The starting design is a nanobody that rests its CDR1 and CDR3 loops against a helical face of a Campylobacter type II secretion system protein.

Target: MNFNDILAGLGYTPNDALVDQAKRILSNADLDDAKISHILALNEKLKVFSGFVAMSNSEDVFKIKCESASKEDKDGFNDLVKEWASKYRFKVKKLDGKETYYVLGWE

Starting nanobody: QVQLVESGGGLVQAGGSLRLSCAASGRTFRIYTMAWFRQAPGKEREFVAAVTNDGSTEYADSVKGRFTISRDNAKNTVFLQMNSLKPEDTAVYYCAAELLNRGGLDDFSEAYWGQGTQVTVSS

Backbone model:
């Protein structure tokens, strides 16, 4: 899968720095084309709960974040991320006190 | 993870109606796209109808106007109301739950599936 297509699928306008960042993230989490496809599909499904997948500003990881203040959206968001990670065997870490997960890899 | 159990199948005369139900177990029913597929003897399984977690629906052309899919998230149940039944609707009907819709609403390649319920439409 083309890095420009991955970045565009996540809502970025690709450039060399973003491509380099994406390369590091894919390598760090050992993400192949099948895993990337599941991440992009998660990004689309998250929209119903005001969630999204993005590249972290502070670590070379993908993050999954919800920006809704609604308890209903937050609950649906968390349920979706947990079920997604379980079904497709992603390793995720929820950040304490935040509606944010880091994607660390897969099992 | 979700387990699916279909019910409501049976024998019905052409022009009649049936209502299929699919009970989902598990706490996360509302995050799935739910669908009905069917398989007639000697044929490949075919898409019938789907309803997303936000309520959008899609139907196969062969059932539009006759079948209605609906869901009740409080009861973890999806329904298929089948009206104006024809002998060619005879099939085993399967309930399916798809977490991600990567290939569109009719792509259930990674879905959880029920065991099916038989619908037989006699002339």
């Amino acid at each position: 899968m083309n890095f420009n297509d991955i970045l565009a699928g996540l809502g970025y306008t690709p450039n060399d720095a973003l491509v380099d960042q994406a390369k590091r993230i894919l390598s760090n989490a050992d993400l192949d084309d099948a895993k990337i496809s599941h991440i992009l599909a998660l990004n689309e499904k998250l929209k119903v709960f005001s969630g999204f997948v993005a590249m972290s500003n502070s670590e070379d990881v993908f993050k999954i974040k919800c920006e809704s203040a609604s308890k209903e959206d937050k609950d649906g968001f968390n349920d979706l991320v947990k079920e997604w990670a379980s079904k497709y065997r992603f390793k995720v870490k929820k950040l304490d006190g935040k509606e944010t997960y880091y994607v660390l890899g897969w099992e | 993870q979700v387990q699916l159990v279909e019910s409501g199948g049976g024998l019905v005369q052409a022009g009649g109606s049936l209502r299929l139900s699919c009970a989902a177990s598990g706490r996360t029913f509302r995050i799935y796209t739910m669908a009905w597929f069917r398989q007639a003897p000697g044929k490949e399984r075919e898409f019938v109808a789907a309803v997303t977690n936000d309520g959008s629906t899609e139907y196969a052309d062969s059932v539009k106007g006759r079948f209605t899919i609906s869901r009740d998230n409080a009861k973890n149940t999806v329904f298929l109301q089948m009206n104006s039944l024809k002998p060619e609707d005879t099939a085993v009907y399967y309930c399916a739950a798809e977490l991600l819709n990567r290939g569109g609403l009719d792509d259930f390649s990674e879905a959880y599936w029920g065991q099916g319920t038989q619908v037989t439409v006699s002339s």

Numbering runs sequentially along each chain, not by an antibody scheme. In CDR1, Ile31 lies against the target's Phe49 and Leu80, and Tyr32 hydrogen-bonds to its Glu83. In CDR3, Leu99 and Leu100 meet the target's Trp84, while Arg102 and Glu110 reach its Ser37 and His38, respectively.

All structures and effects described here are unverified computational predictions, not measurements. Each step alters the parent sequence, the best design up to that point.

## Step 1: Thr33 and Leu100

The form with threonine 33 to valine and leucine 100 to glutamine is predicted to perform far worse than the parent sequence. No reliable pose emerges. Thr33 only grazes the target's Lys45, but Leu100 nestles among its His38, Ala41, Trp84 and Tyr88. Polar glutamine may suit that largely aromatic pocket poorly, though neither change is tested alone.

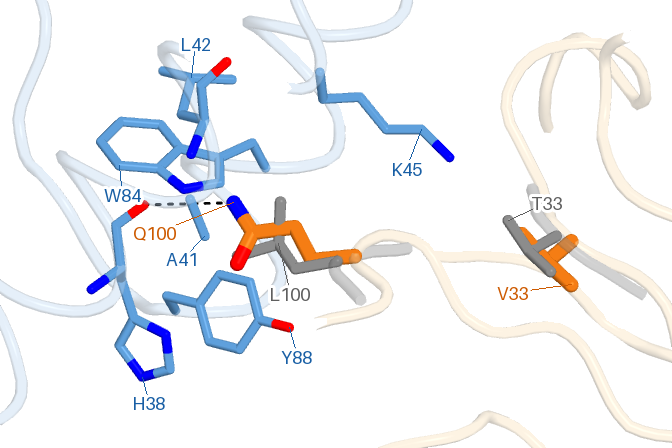
Leucine 100 to glutamine and threonine 33 to valine near target His38, Lys45 and Trp84, with old side chains gray, new ones orange and target residues blue. Here and below, any dashes link polar atoms that lie close in one sampled model; the description keeps to bonds found in a majority of the models.

## Step 2: Glu98 and Leu99

With glutamate 98 to aspartate and leucine 99 to asparagine, predicted affinity falls sharply, and the model cannot place the binder confidently. Glu98 makes only slight contact, whereas Leu99 lies against the target's Leu80 and Trp84. Losing that hydrophobic cover is a plausible cause.

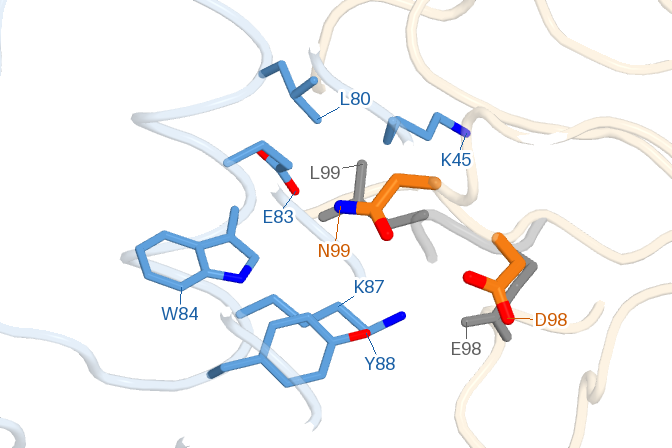
Leucine 99 to asparagine and glutamate 98 to aspartate, overlaid on the earlier pose near target Leu80, Trp84 and Lys87.

## Step 3: Asp54 and Leu105

Relative to the parent sequence, aspartate 54 to glycine with leucine 105 to glycine is predicted to bind worse. Position 54 skims the target's Val48 either way, and 105 makes no lasting contact. Elsewhere, the binder's Glu98 gains polar contacts while its Arg102 and Glu110 lose hydrogen bonds, perhaps because glycine loosens the loops.

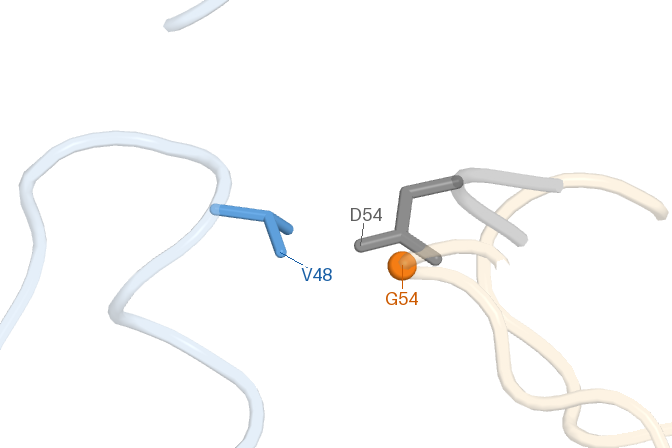
Aspartate 54 to glycine beside target Val48.

## Step 4: Leu100 and Ala111

Per the model, binding after leucine 100 to phenylalanine and alanine 111 to arginine moves steeply downward. No dependable pose remains. The ring may crowd Leu100's pocket, or the arginine may repel the target's nearby Lys87.

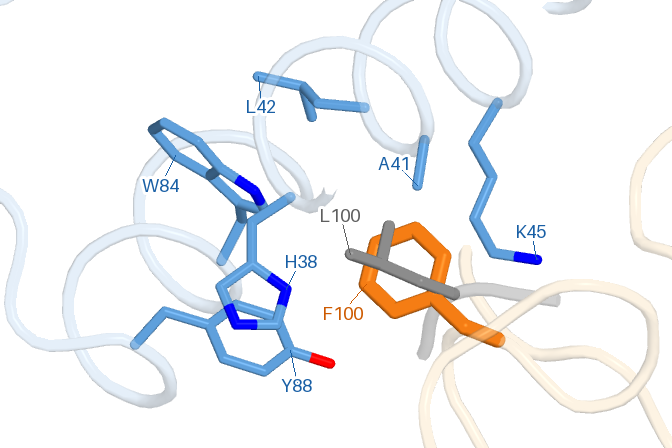
Leucine 100 to phenylalanine among target His38, Ala41, Trp84 and Tyr88.

## Step 5: Arg102

Consider arginine 102 to isoleucine, which is expected to improve binding. Arginine's hydrogen bond to the target's Ser37 gives way to packing against Ser37 and His38, and the binder's Glu98 gains a salt bridge to the target's Lys87. A compact nonpolar group may fit this helix surface without the cost of desolvating a charge. This becomes the parent sequence.

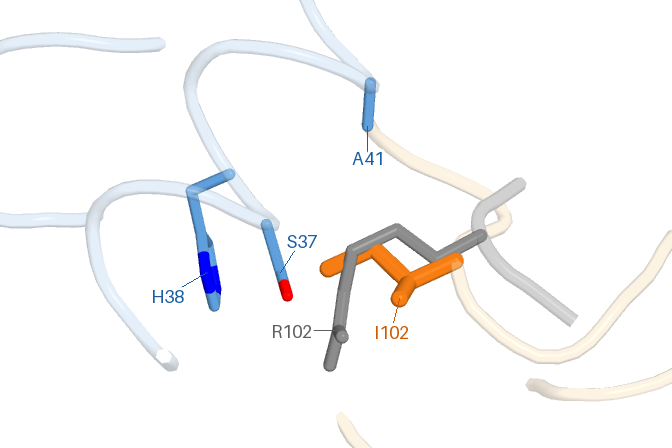
Arginine 102 to isoleucine against target Ser37, His38 and Ala41.

## Step 6: Tyr32

The reading on tyrosine 32 to serine is a probable loss in predicted affinity. Tyrosine both touches and hydrogen-bonds to the target's Glu83. Serine, apparently too short, does neither, and the neighboring CDR1 contacts rearrange.

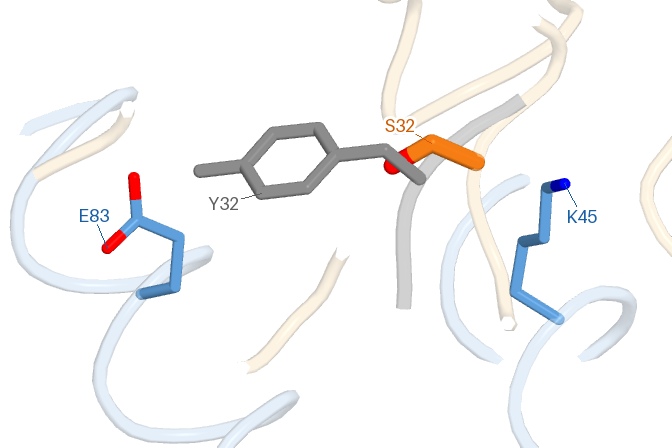
Tyrosine 32 to serine near target Lys45 and Glu83.

## Step 7: Asn53

The asparagine 53 to arginine form is predicted to perform far worse than the parent sequence. Asn53, in CDR2, brushes the target's Lys45, Val48 and Phe49; with arginine, no clear pose is found. A long cation may be too bulky here or may repel that lysine.

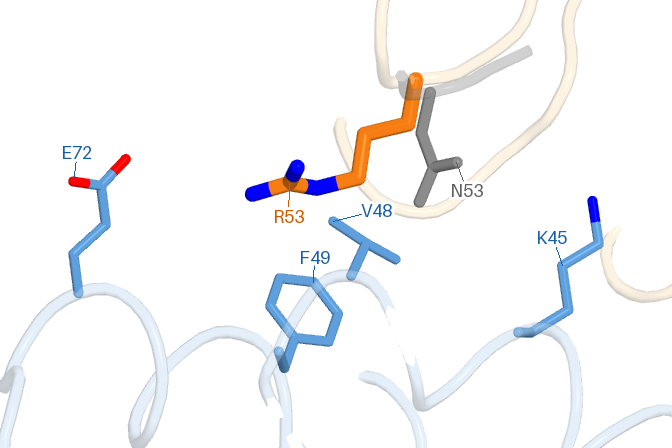
Asparagine 53 to arginine near target Lys45, Val48 and Phe49.

## Step 8: Glu98

With glutamate 98 to tryptophan, computed affinity drops steeply. The salt bridge to the target's Lys87 disappears, and the indole merely grazes its Lys45. The binder's Glu110 and Tyr112 also lose contacts, suggesting that the added bulk disturbs CDR3.

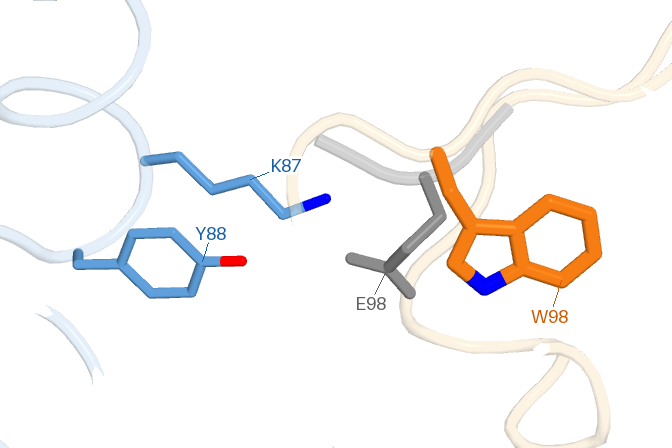
Glutamate 98 to tryptophan near target Lys87 and Tyr88.

## Step 9: Tyr32

Tyrosine 32 to histidine is predicted to bind about as well as the parent sequence. Histidine gives up the packing on the target's Glu83 but, unlike serine, keeps the hydrogen bond, which suggests that this bond matters more. Tyrosine stays.

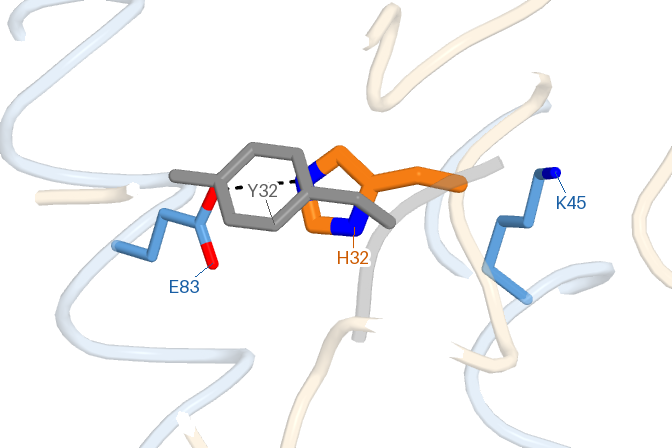
Tyrosine 32 to histidine near target Lys45 and Glu83.

## Step 10: Tyr32 and Tyr112

Modelled binding after tyrosine 32 to arginine and tyrosine 112 to histidine moves far downward, leaving no trustworthy pose. Both tyrosines hydrogen-bond to the target's Glu83 in the parent sequence. Arginine could pair with that glutamate in principle, so reach and shape may matter more than charge, but the two changes cannot be separated.

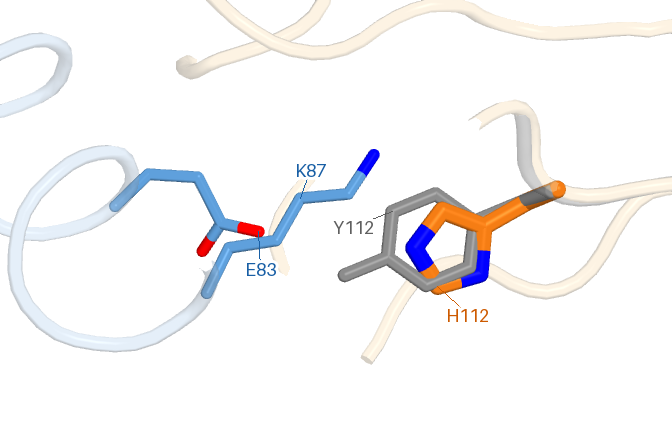
Tyrosine 112 to histidine, overlaid on the earlier pose near target Glu83 and Lys87.

## Step 11: Tyr112

Consider tyrosine 112 to leucine, which tends to worsen predicted binding. Tyrosine, at the end of CDR3, lies along the target's Lys87 and hydrogen-bonds to its Glu83. Leucine, shorter and lacking a hydroxyl, keeps neither contact.

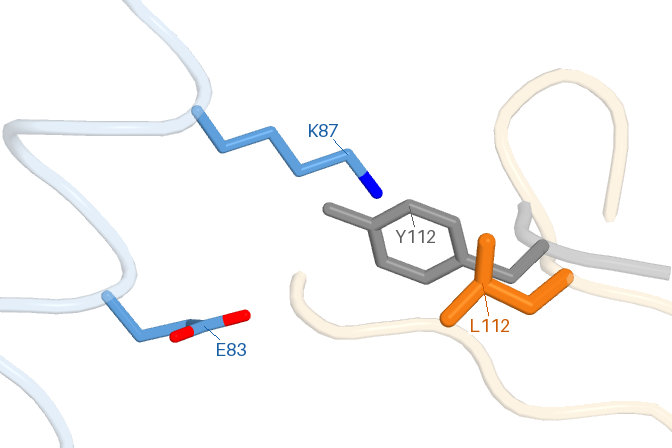
Tyrosine 112 to leucine near target Glu83 and Lys87.

## Step 12: Arg27

For arginine 27 to histidine, the model suggests no real difference. This CDR1 arginine has no persistent contact in the current pose, and histidine only skims the target's Asp79. Arginine is retained.

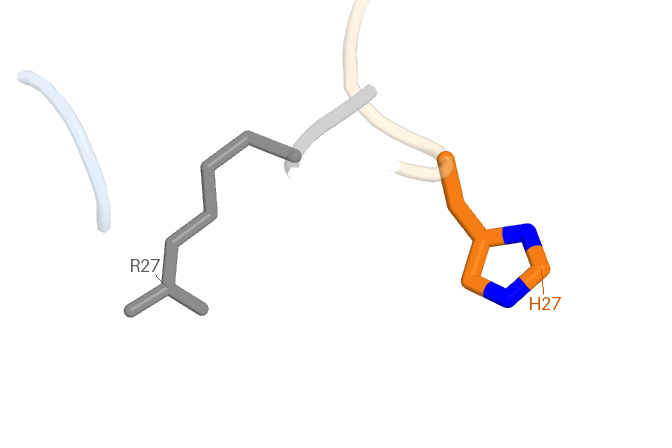
Arginine 27 to histidine, with the old binder overlaid on the new pose and no target residue close enough to draw.

## Step 13: Thr33 and Leu100

The form with threonine 33 to aspartate and leucine 100 to serine is expected to perform worse than the parent sequence. Position 33 trades a hydrogen bond to the target's Lys45 for a salt bridge. Serine hydrogen-bonds to the target's His38 but misses its Ala41 and Trp84. The polar gains seem not to repay the lost packing.

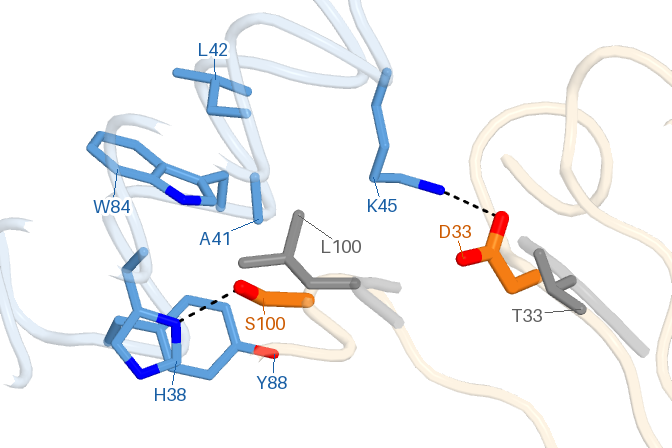
Leucine 100 to serine and threonine 33 to aspartate near target His38, Lys45 and Trp84.

## Step 14: Arg30 and Ile31

With arginine 30 to valine and isoleucine 31 to valine, predicted affinity rises greatly. Arg30 hovers by the target's acidic Glu72, Asp75 and Asp79, whereas Val30 settles on its Val48 and Phe49. Val31 keeps the backbone hydrogen bond to the target's Lys45 and also covers Val48, Phe49 and Leu80. The binder's Arg27 now forms a salt bridge to the target's Asp75.

The small branched pair seems to reseat CDR1 on a hydrophobic patch, though neither valine can be credited alone. Both enter the parent sequence.

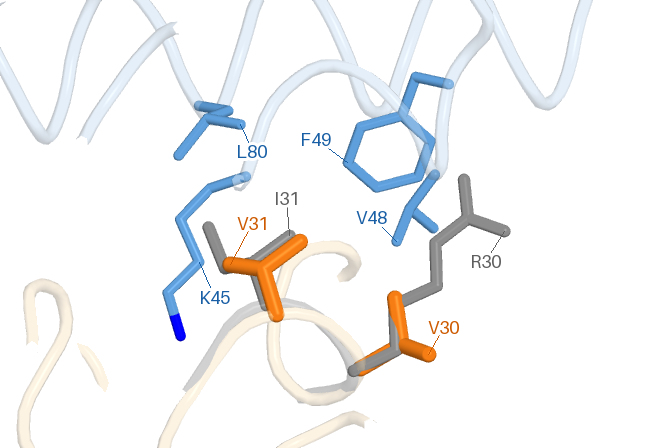
Isoleucine 31 and arginine 30 to valine near target Val48, Phe49 and Leu80, with the old binder overlaid on the new pose.

## Step 15: Val31 and Leu100

Relative to the new parent sequence, valine 31 to isoleucine with leucine 100 to serine is predicted to bind far worse. The pose becomes uncertain, although each residue has appeared in a well-defined complex before. Isoleucine may crowd the reseated CDR1 while serine underfills the pocket at the target's Trp84.

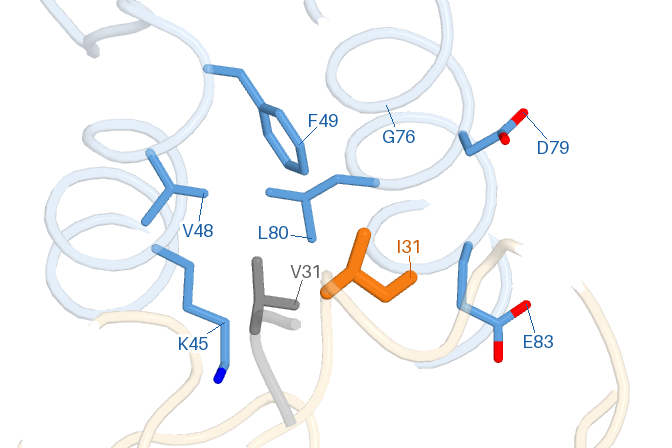
Valine 31 to isoleucine near target Lys45, Val48, Phe49 and Leu80.

## Step 16: Thr33 and Glu98

Per the model, binding after threonine 33 to glutamate and glutamate 98 to arginine moves sharply downward. Position 33 still only grazes the target's Lys45, position 98 loses its faint touch on the target's Tyr88, and the binder's Asn53 loses a hydrogen bond to Lys45. These shifts hardly explain so large a drop; repulsion between arginine and the target's lysines may contribute.

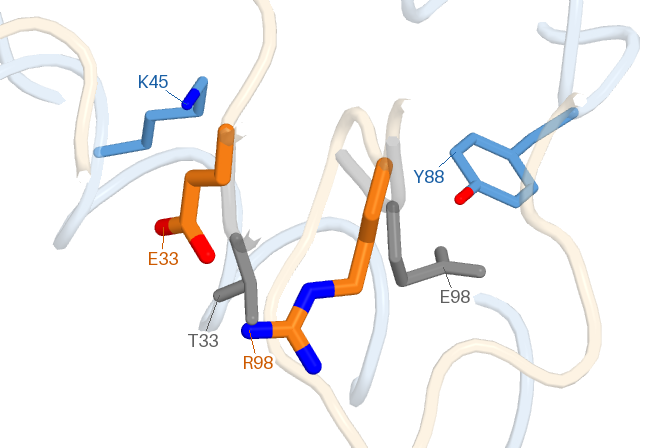
Threonine 33 to glutamate and glutamate 98 to arginine near target Lys45 and Tyr88.

## Step 17: Thr33 and Leu100

Consider threonine 33 to valine with leucine 100 to aspartate, which is expected to weaken binding greatly. Position 33 stays peripheral. Aspartate hydrogen-bonds to the target's His38 and Tyr88 but leaves its Trp84, and CDR1 loses part of its hold. Burying a carboxylate here is probably costly.

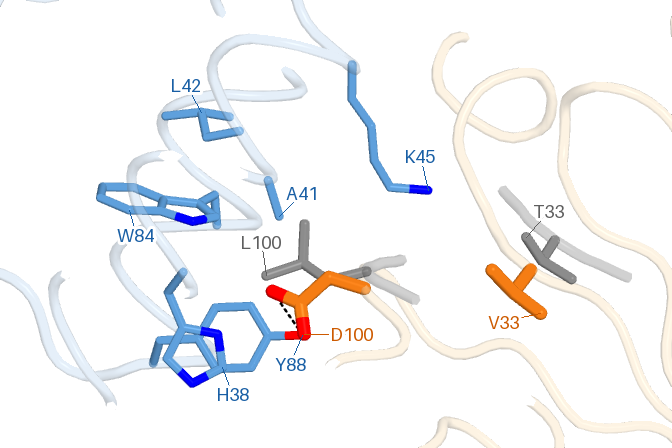
Leucine 100 to aspartate and threonine 33 to valine near target His38, Lys45, Trp84 and Tyr88.

## Step 18: Leu100

The reading on leucine 100 to tyrosine is a probable loss in computed affinity. Tyrosine keeps leucine's partners and adds hydrogen bonds to the target's His38 and Trp84, so the contacts do not explain the decline. The pocket may simply accept a compact aliphatic group more easily.

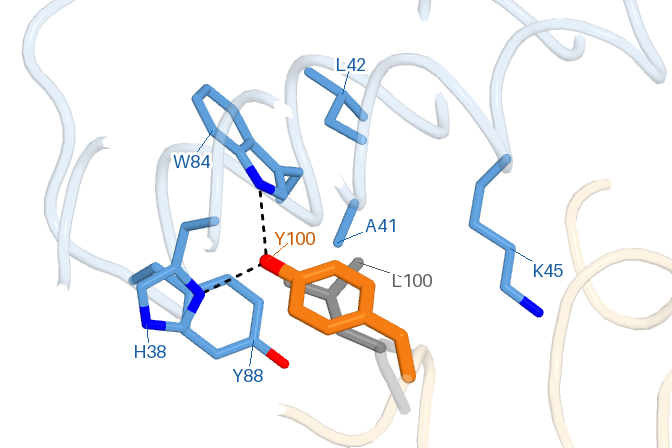
Leucine 100 to tyrosine among target His38, Ala41, Trp84 and Tyr88.

## What the target favors

The best design overall comes from step 14. It carries Val30, Val31 and Ile102, has a confidently modelled interface and is predicted to bind far better than the start.

Final nanobody: QVQLVESGGGLVQAGGSLRLSCAASGRTFVVYTMAWFRQAPGKEREFVAAVTNDGSTEYADSVKGRFTISRDNAKNTVFLQMNSLKPEDTAVYYCAAELLNIGGLDDFSEAYWGQGTQVTVSS

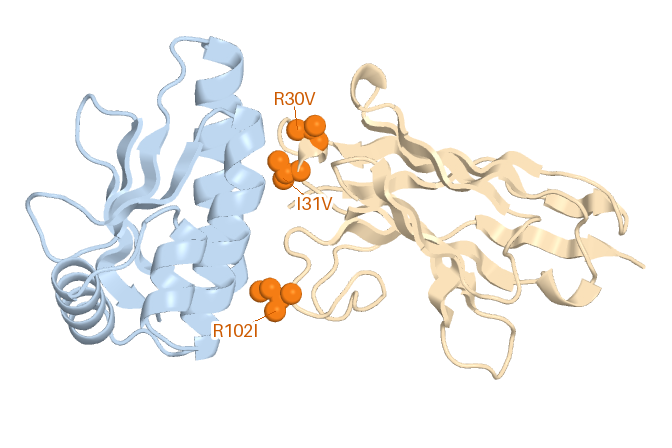
The final complex, target pale blue and binder pale orange, with side chains that differ from the start as orange spheres.

The predictions favor aliphatic side chains at the core: valines at binder positions 30 and 31 over the target's Val48 and Phe49, leucines at 99 and 100 around its Trp84, and isoleucine at 102 against its Ser37 and His38.

Around that core, they favor tyrosine or histidine at 32 to reach the target's Glu83, tyrosine at 112 along its Lys87, and keeping Asn53 and Glu98 near its lysines. Arg27 pairs with the target's Asp75 and Asp79 in the final pose, though its value there is untested.

They disfavor arginine at 53, tryptophan at 98, serine at 32 and leucine at 112. Every variant with a polar or aromatic replacement for Leu100 also fares worse, even when it adds hydrogen bonds, although only tyrosine is tried alone.